Student: A loop arginine, paired with an antibody glutamate, stands out at this site on the target, a HigA family addiction module antidote protein from Duganella.

The target sequence is: MEMHDPLHPGEFILEVYLRPQNISGRRAAAQLGVAASTFNRILNGQGRVSPAMAQILSRSLGRSAGSWLAMQEMCDRWQARQRDAA

The starting antibody Fv is: VH: EVQLVESGGGLVQPGRSLRLSCTASGFTLSNYIISWVRQAPGKGLEWVAEIMSRSSGYHTEYAESVKGRFTISRDDSKSIVYLQMNSLRTEDTALYYCTRFIFESDSSSSSSRIFVMVWGKGTTVTVSS VL: DIQMTQSPSSVSASVGDRVTITCRASQSIFNFLNWYQQKPGKAPKLLIYAINNLASGVPSRFSGSGSGTDFTLTISSLQPEDFASYFCQQGPGSPMTFGGGTKVEME

Predicted complex (target, then binder):
């Protein structure tokens, strides 16, 4: 199913895990053991979830690494469709 | 008012199938993560399956104890979530709850950012010879 | 998967007692720790969300605390209606996991 304007995995993390708990991106990055700049780019929708990041997210936040990667893949396909339509 | 109503439970023999339904009203189902959680008699709560919202691509996840036997699905146009339970075992005997999590803001509520569960009343599944 | 270890499994108490229930997570979790009350034949009722926030309509005698891996639900002065089972729950993610429960019963 081709998704219209799918939720970026970073926005999902922000809205489901961080904002409800009032946790900053910097604090979350520290708890995940990842560089804050890398993580904040993902939260802003400007960085991609790599296979390595997907495993970190899966271990710490739950969901399968495949689910995290699939969210990213849907965004990649949406962006490609927007470029092709322009 | 927000409601989740489970149905489809019953008494069945091991190896048989049942399909549970969770009918949602009072909210836009497609905006929410829906989970099935069960509670065996005298036991604690056990997460069973989850289906994510439309904006998150409807991804599904399953507890290891049910993977390959149970399938969660949704029909957002009918406001129904299903749990198809195949190859039932006696250890699947439980009260099955449908639950809702906030995944993104309901367009009608600016306060929906708090992560809380809404529970149905449950439907009983009994698997015995 | 994050395992939640809840203790004690049961406690006998009298009205007016202070009751403390603990949950330990198998690894550090964010603030995704909720507490529920459940009476026989009823669905769980949310008491505390995000470690220490009282749910709407829940009496102030209930409180939550903790961080990292160790979390506590406290009932400061037990009332007759508080005899029930209590569960912690971690995470909005999958799998969400629950503590094994604590039955608070009349002494």

Tutor: Every structure and binding change here is computed, not measured. Numbering runs sequentially along each chain. Residues marked heavy or light are the antibody's, and all others are the target's.

Student: Heavy Arg113 forms a salt bridge with Glu15 but sits near the like-charged Arg19. What does arginine 113 to tyrosine do?

Tutor: The mutant is predicted to bind more weakly, so the start remains the working design. Its pose is too uncertain to interpret, though losing the charge pair may matter.

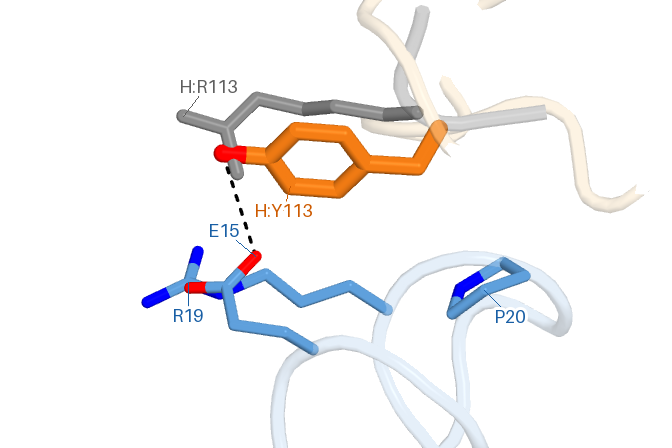
Heavy arginine 113 (gray) to tyrosine (orange), with target Glu15, Arg19 and Pro20 in blue. In every panel, a dashed line is a polar contact in that particular model; the text counts only contacts that most of the models share.

Student: Light Asn31, in CDR-L1, makes a backbone hydrogen bond to Gln21. What about asparagine 31 to glycine?

Tutor: Predicted binding is about the same, and asparagine stays. The bond survives, presumably because it needs no side chain.

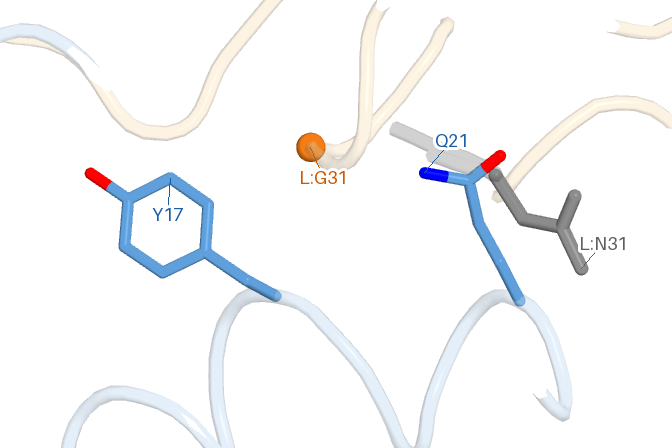
Light asparagine 31 to glycine near target Tyr17 and Gln21, with the old binder overlaid on the new pose.

Student: Light Pro95, in CDR-L3, has no consistent target contact. And proline 95 to serine?

Tutor: Computed binding goes up sharply, making this the working design. The serine only grazes Ser64, but light Phe30 now meets Tyr17 and light Asn31 bonds to that residue's backbone, while CDR-H2 loses some contacts. Removing proline may let the loop settle differently.

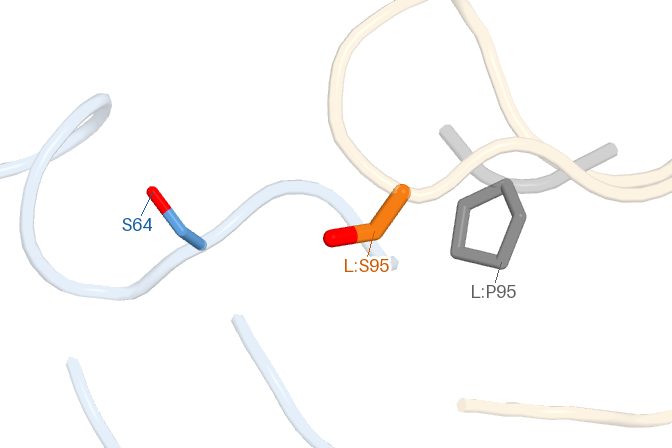
Light proline 95 to serine, beside target Ser64.

Student: Heavy Ile33, in CDR-H1, just reaches Phe12 and Arg63. How does isoleucine 33 to tryptophan fare?

Tutor: It is predicted to bind more tightly and is carried forward. Tryptophan lies against Leu7, Phe12, Arg63 and Met71, although heavy Phe103 leaves Phe12. The broad ring probably fills a largely nonpolar space that isoleucine cannot span.

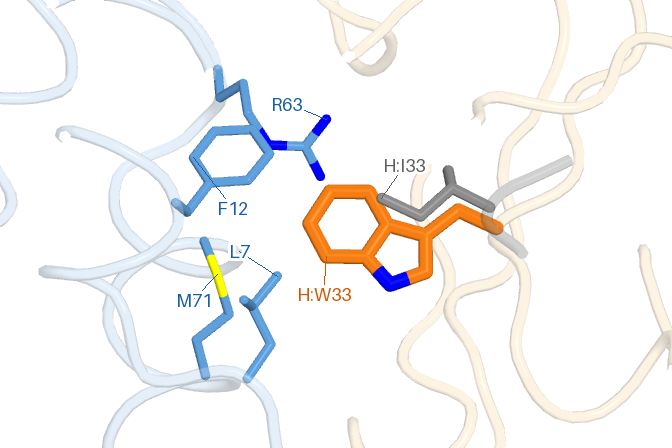
Heavy isoleucine 33 to tryptophan, among target Leu7, Phe12, Arg63 and Met71.

Student: Take light tyrosine 49 to glycine, alanine 50 to valine and proline 92 to isoleucine together. The tyrosine brushes Pro20, the alanine contacts Pro20 and Gln21, and the proline nestles among Phe12, Val16, Tyr17 and Arg63.

Tutor: Predicted binding is far weaker, so none is kept. Glycine loses contact and valine retains both neighbors. Isoleucine keeps a backbone bond to Arg63 but packs only against Val16. That loss is suspect, though this mutant cannot separate the three.

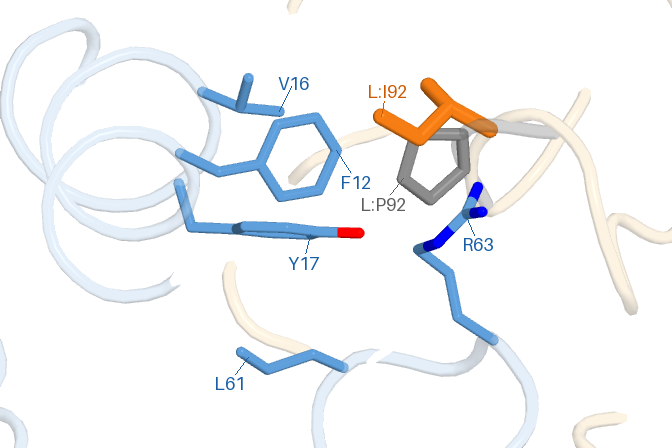
Light proline 92 to isoleucine, with target Phe12, Val16, Tyr17, Leu61 and Arg63.

Student: In the working design, heavy Arg113 pairs with Glu11. What does arginine 113 to tyrosine do here?

Tutor: Computed binding goes down steeply, and arginine stays. Tyrosine rests against Glu15 but cannot form a salt bridge, suggesting that this acidic stretch of helix prefers a positive partner.

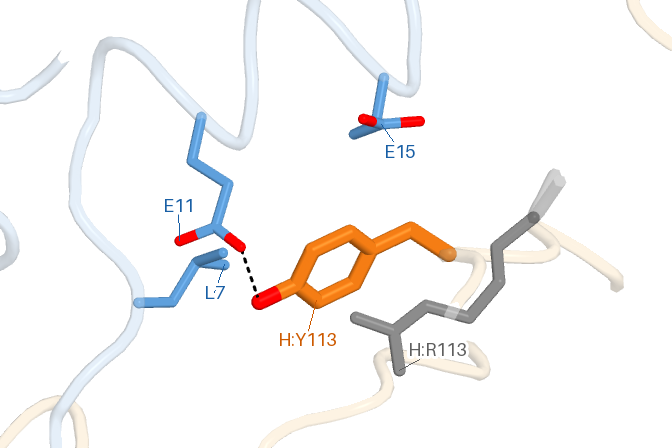
Heavy arginine 113 to tyrosine, near target Leu7, Glu11 and Glu15.

Student: Next door in CDR-H3, heavy Ile114 makes no lasting target contact. What about isoleucine 114 to asparagine?

Tutor: The substitution is computed to be neutral and is left out. Asparagine also stays clear of the target, which is probably why.

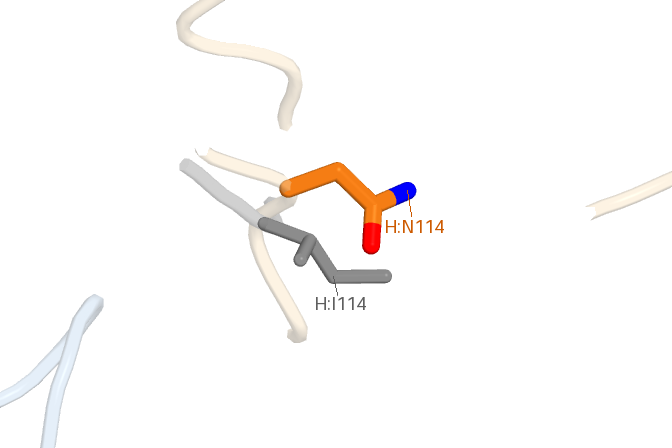
Heavy isoleucine 114 to asparagine, with no target residue near enough to show.

Student: What about light proline 92 to isoleucine alone, in its CDR-L3 seat among Phe12, Val16, Tyr17 and Arg63?

Tutor: That is predicted to bind much more weakly, so proline stays. Isoleucine keeps Phe12, Val16 and the backbone bond but stops packing against Tyr17 and Arg63, and light Asn31 loses its bond to Tyr17. Proline's compact, rigid ring seems to matter beyond being nonpolar.

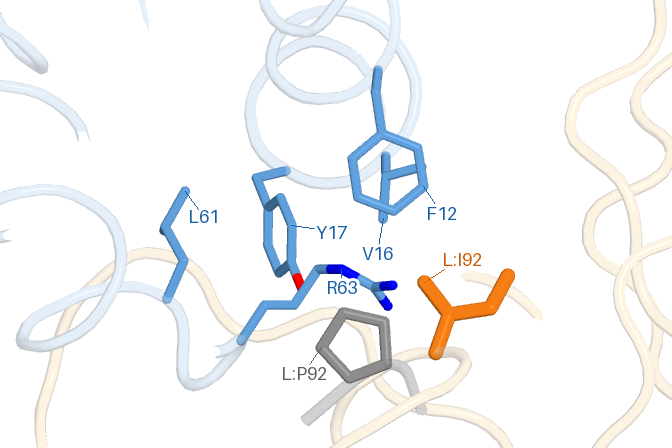
Light proline 92 to isoleucine, amid target Phe12, Val16, Tyr17, Leu61 and Arg63.

Student: Consider heavy serine 111 to glutamine with light asparagine 31 to valine and light serine 94 to methionine. In that order, the originals skim Arg19, contact Tyr17 and Gln21, and lean on Arg63.

Tutor: The combination is computed to be strongly unfavorable and is dropped. The pose moves: glutamine finds no partner, valine has only a backbone bond to Gln21, and methionine touches Arg63 and Ser64. Two CDR-L2 bonds to Gln21 disappear, which may contribute, but no one substitution can be blamed.

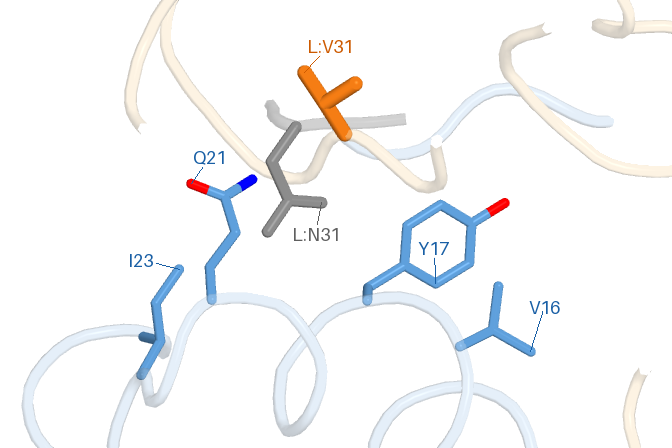
Light asparagine 31 to valine, with target Val16, Tyr17, Gln21 and Ile23.

Student: Light Phe32 touches Val16, light Asn52 bonds to Gln21, and light Ser94 meets Arg63. What of phenylalanine 32 to leucine, asparagine 52 to tyrosine and serine 94 to leucine?

Tutor: Predicted binding is much weaker, and the working design stands. Light Leu32 reaches Val16 and Pro20, but the tyrosine loses Gln21 and light Leu94 hardly meets Arg63. Several losses may add up.

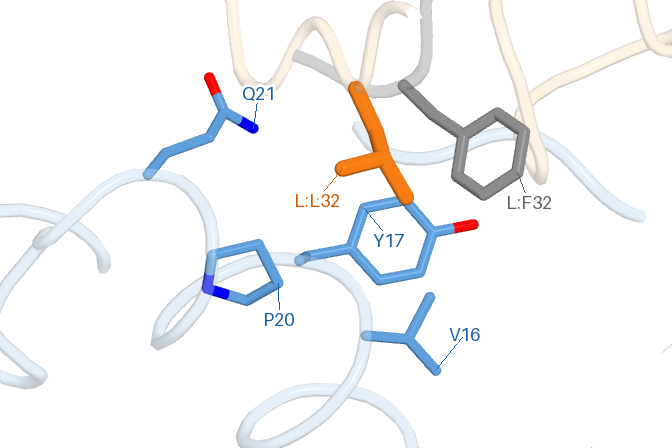
Light phenylalanine 32 to leucine, near target Val16, Tyr17, Pro20 and Gln21.

Student: And light phenylalanine 32 to valine alone, at that Val16 contact?

Tutor: Computed binding goes down, so phenylalanine stays. Valine touches both Val16 and Tyr17, while light Ser94 loses Arg63. The contacts give no clear explanation.

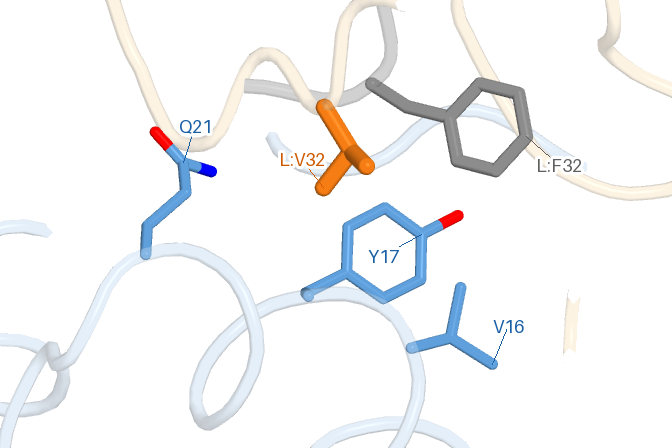
Light phenylalanine 32 to valine, beside target Val16, Tyr17 and Gln21.

Student: Suppose heavy phenylalanine 103 to tryptophan, heavy serine 111 to arginine and light asparagine 31 to leucine come together. The phenylalanine grazes Glu15 and Val16, the serine skims Arg19, and the asparagine contacts Tyr17 and Gln21.

Tutor: Predicted binding hardly changes, and none is adopted. Tryptophan lies on Glu15, arginine has no stable partner, and leucine covers Tyr17, Gln21 and Ile23. New packing may offset the lost hydrogen bond to Tyr17.

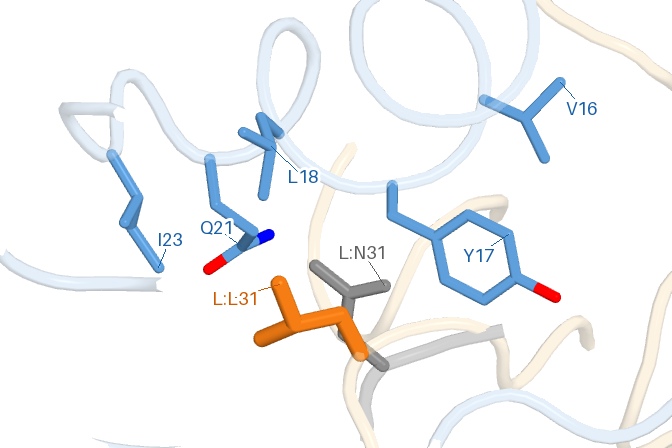
Light asparagine 31 to leucine, with target Val16, Tyr17, Leu18, Gln21 and Ile23.

Student: Light Asn53, in CDR-L2, bonds to the backbone of Pro20. What follows from asparagine 53 to phenylalanine?

Tutor: Computed binding stays about level, so asparagine remains. The ring settles against Gln21, and contacts gained elsewhere appear to balance those lost.

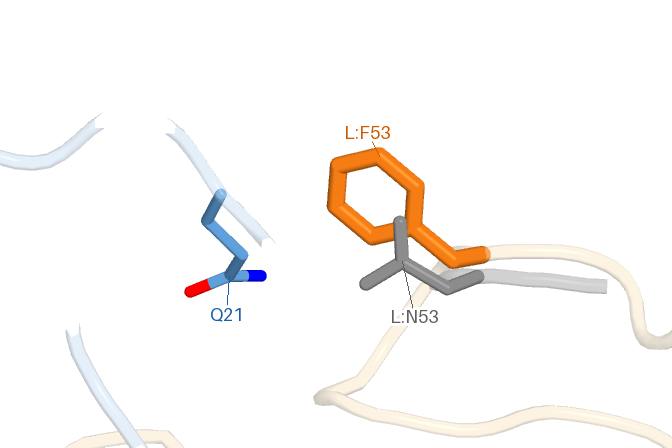
Light asparagine 53 to phenylalanine beside target Gln21, with the old binder overlaid on the new pose.

Student: How about heavy arginine 54 to methionine, serine 55 to isoleucine and serine 111 to aspartate? The first has no regular contact, the second touches Pro6, and the third brushes Arg19.

Tutor: This mutant is predicted to bind about as tightly and is set aside. Isoleucine meets Met3, methionine grazes it, and aspartate engages nothing. Contact near the target's N-terminus may be worth little.

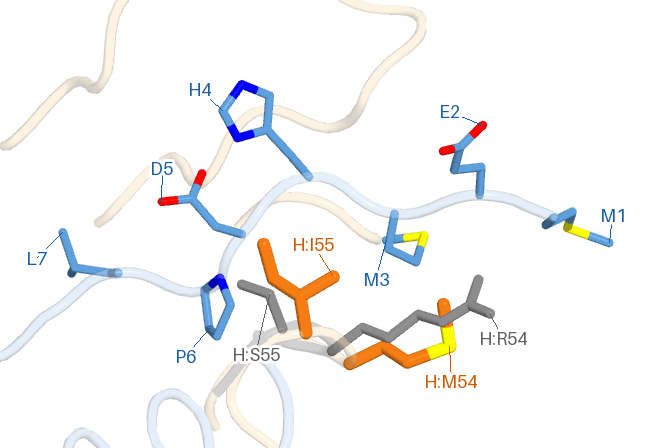
Heavy serine 55 to isoleucine and arginine 54 to methionine, with target Met1 through Leu7.

Student: Heavy Tyr32 and heavy Ile34 have no persistent target contact, and heavy Ser56 just reaches Met74. What about tyrosine 32 to serine, isoleucine 34 to methionine and serine 56 to leucine?

Tutor: Predicted binding is stronger, and all three enter the working design. Leucine sits against Met71 and Met74, heavy Arg113 adds a salt bridge to Glu15, and heavy Trp33 loses Leu7. Leucine plausibly suits the nonpolar methionines, but the other two substitutions, still out of contact, could help indirectly.

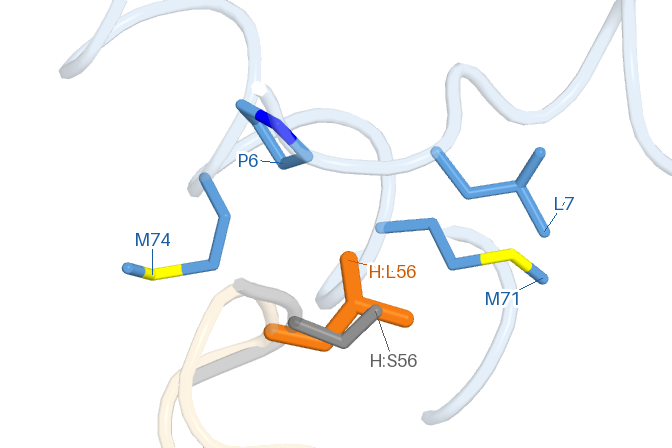
Heavy serine 56 to leucine, near target Pro6, Leu7, Met71 and Met74.

Student: Now take heavy tryptophan 33 to isoleucine, heavy phenylalanine 103 to proline and light phenylalanine 30 to isoleucine. The first ring touches Phe12, Arg63 and Met71; the second Leu7, Glu15 and Val16; the third Tyr17, Leu18, Ile23, Gln31 and Leu61.

Tutor: The set is computed to be highly unfavorable and is discarded. In an altered pose, heavy Ile33 scarcely reaches Phe12, the proline loses contact, and light Ile30 meets Gln21, Gln31, Leu32 and Leu61. Lost aromatic packing is the likely cause, though each ring's share is unclear.

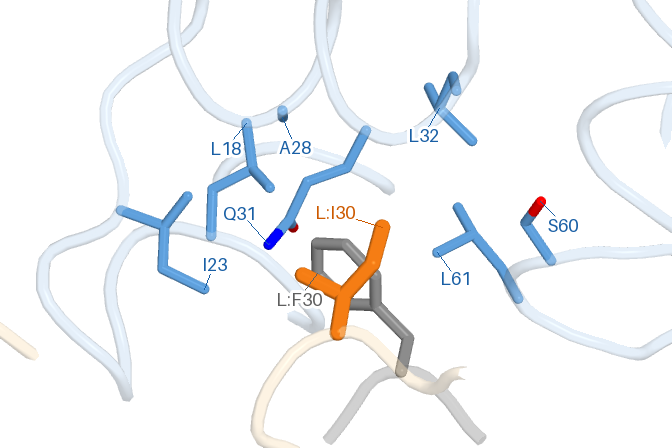
Light phenylalanine 30 to isoleucine, with target residues including Leu18, Ile23, Gln31, Leu32 and Leu61.

Student: Heavy Leu56, in CDR-H2, rests on Met71 and Met74. What does leucine 56 to tryptophan do?

Tutor: It is predicted to bind more weakly, so leucine stays. Tryptophan keeps both methionines and adds Pro6 and Leu7, yet light Pro92 loses Val16. The extra bulk may disturb the fit elsewhere.

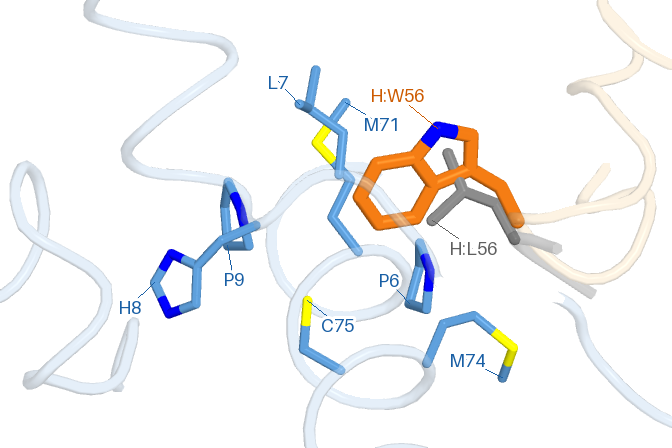
Heavy leucine 56 to tryptophan, with target residues including Pro6, Leu7, Met71 and Met74.

Student: Which design comes out best?

Tutor: The one with light proline 95 to serine plus heavy tyrosine 32 to serine, isoleucine 33 to tryptophan, isoleucine 34 to methionine and serine 56 to leucine. It is predicted to bind far more tightly than the start, with a confidently modelled interface.

Its sequence is: VH: EVQLVESGGGLVQPGRSLRLSCTASGFTLSNSWMSWVRQAPGKGLEWVAEIMSRSLGYHTEYAESVKGRFTISRDDSKSIVYLQMNSLRTEDTALYYCTRFIFESDSSSSSSRIFVMVWGKGTTVTVSS VL: DIQMTQSPSSVSASVGDRVTITCRASQSIFNFLNWYQQKPGKAPKLLIYAINNLASGVPSRFSGSGSGTDFTLTISSLQPEDFASYFCQQGPGSSMTFGGGTKVEME

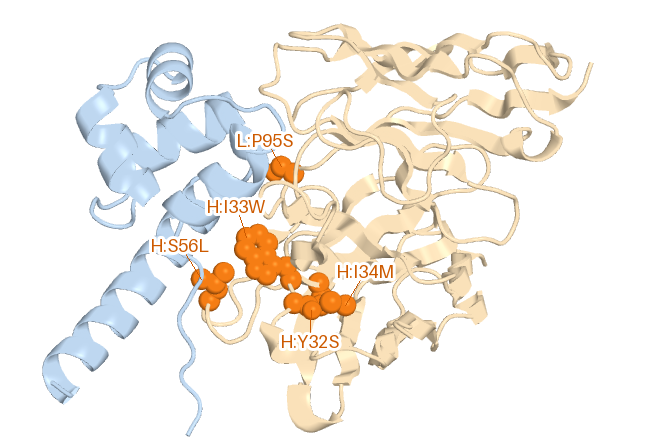
The whole final complex, with the target pale blue, the binder pale orange and side chains that differ from the start as orange spheres.

Student: So what does this target want from a binder?

Tutor: The predictions favor a closely fitted nonpolar center: tryptophan at heavy 33 against Phe12, Arg63 and Met71, proline at light 92 among Phe12, Val16, Tyr17 and Arg63, and phenylalanine at light 32 on Val16. They also favor arginine at heavy 113 for Glu11 and Glu15, serine over proline at light 95, and leucine over tryptophan at heavy 56. Light Phe30 and heavy Phe103 add aromatic packing, and heavy Glu50 pairs with Arg63, though none is varied alone.

They disfavor trading the charge at heavy 113 for tyrosine, putting isoleucine at light 92, or shrinking the aromatic side chains. Extra contacts alone do not ensure stronger predicted binding, so a new side chain should fit without unseating the rest of the interface.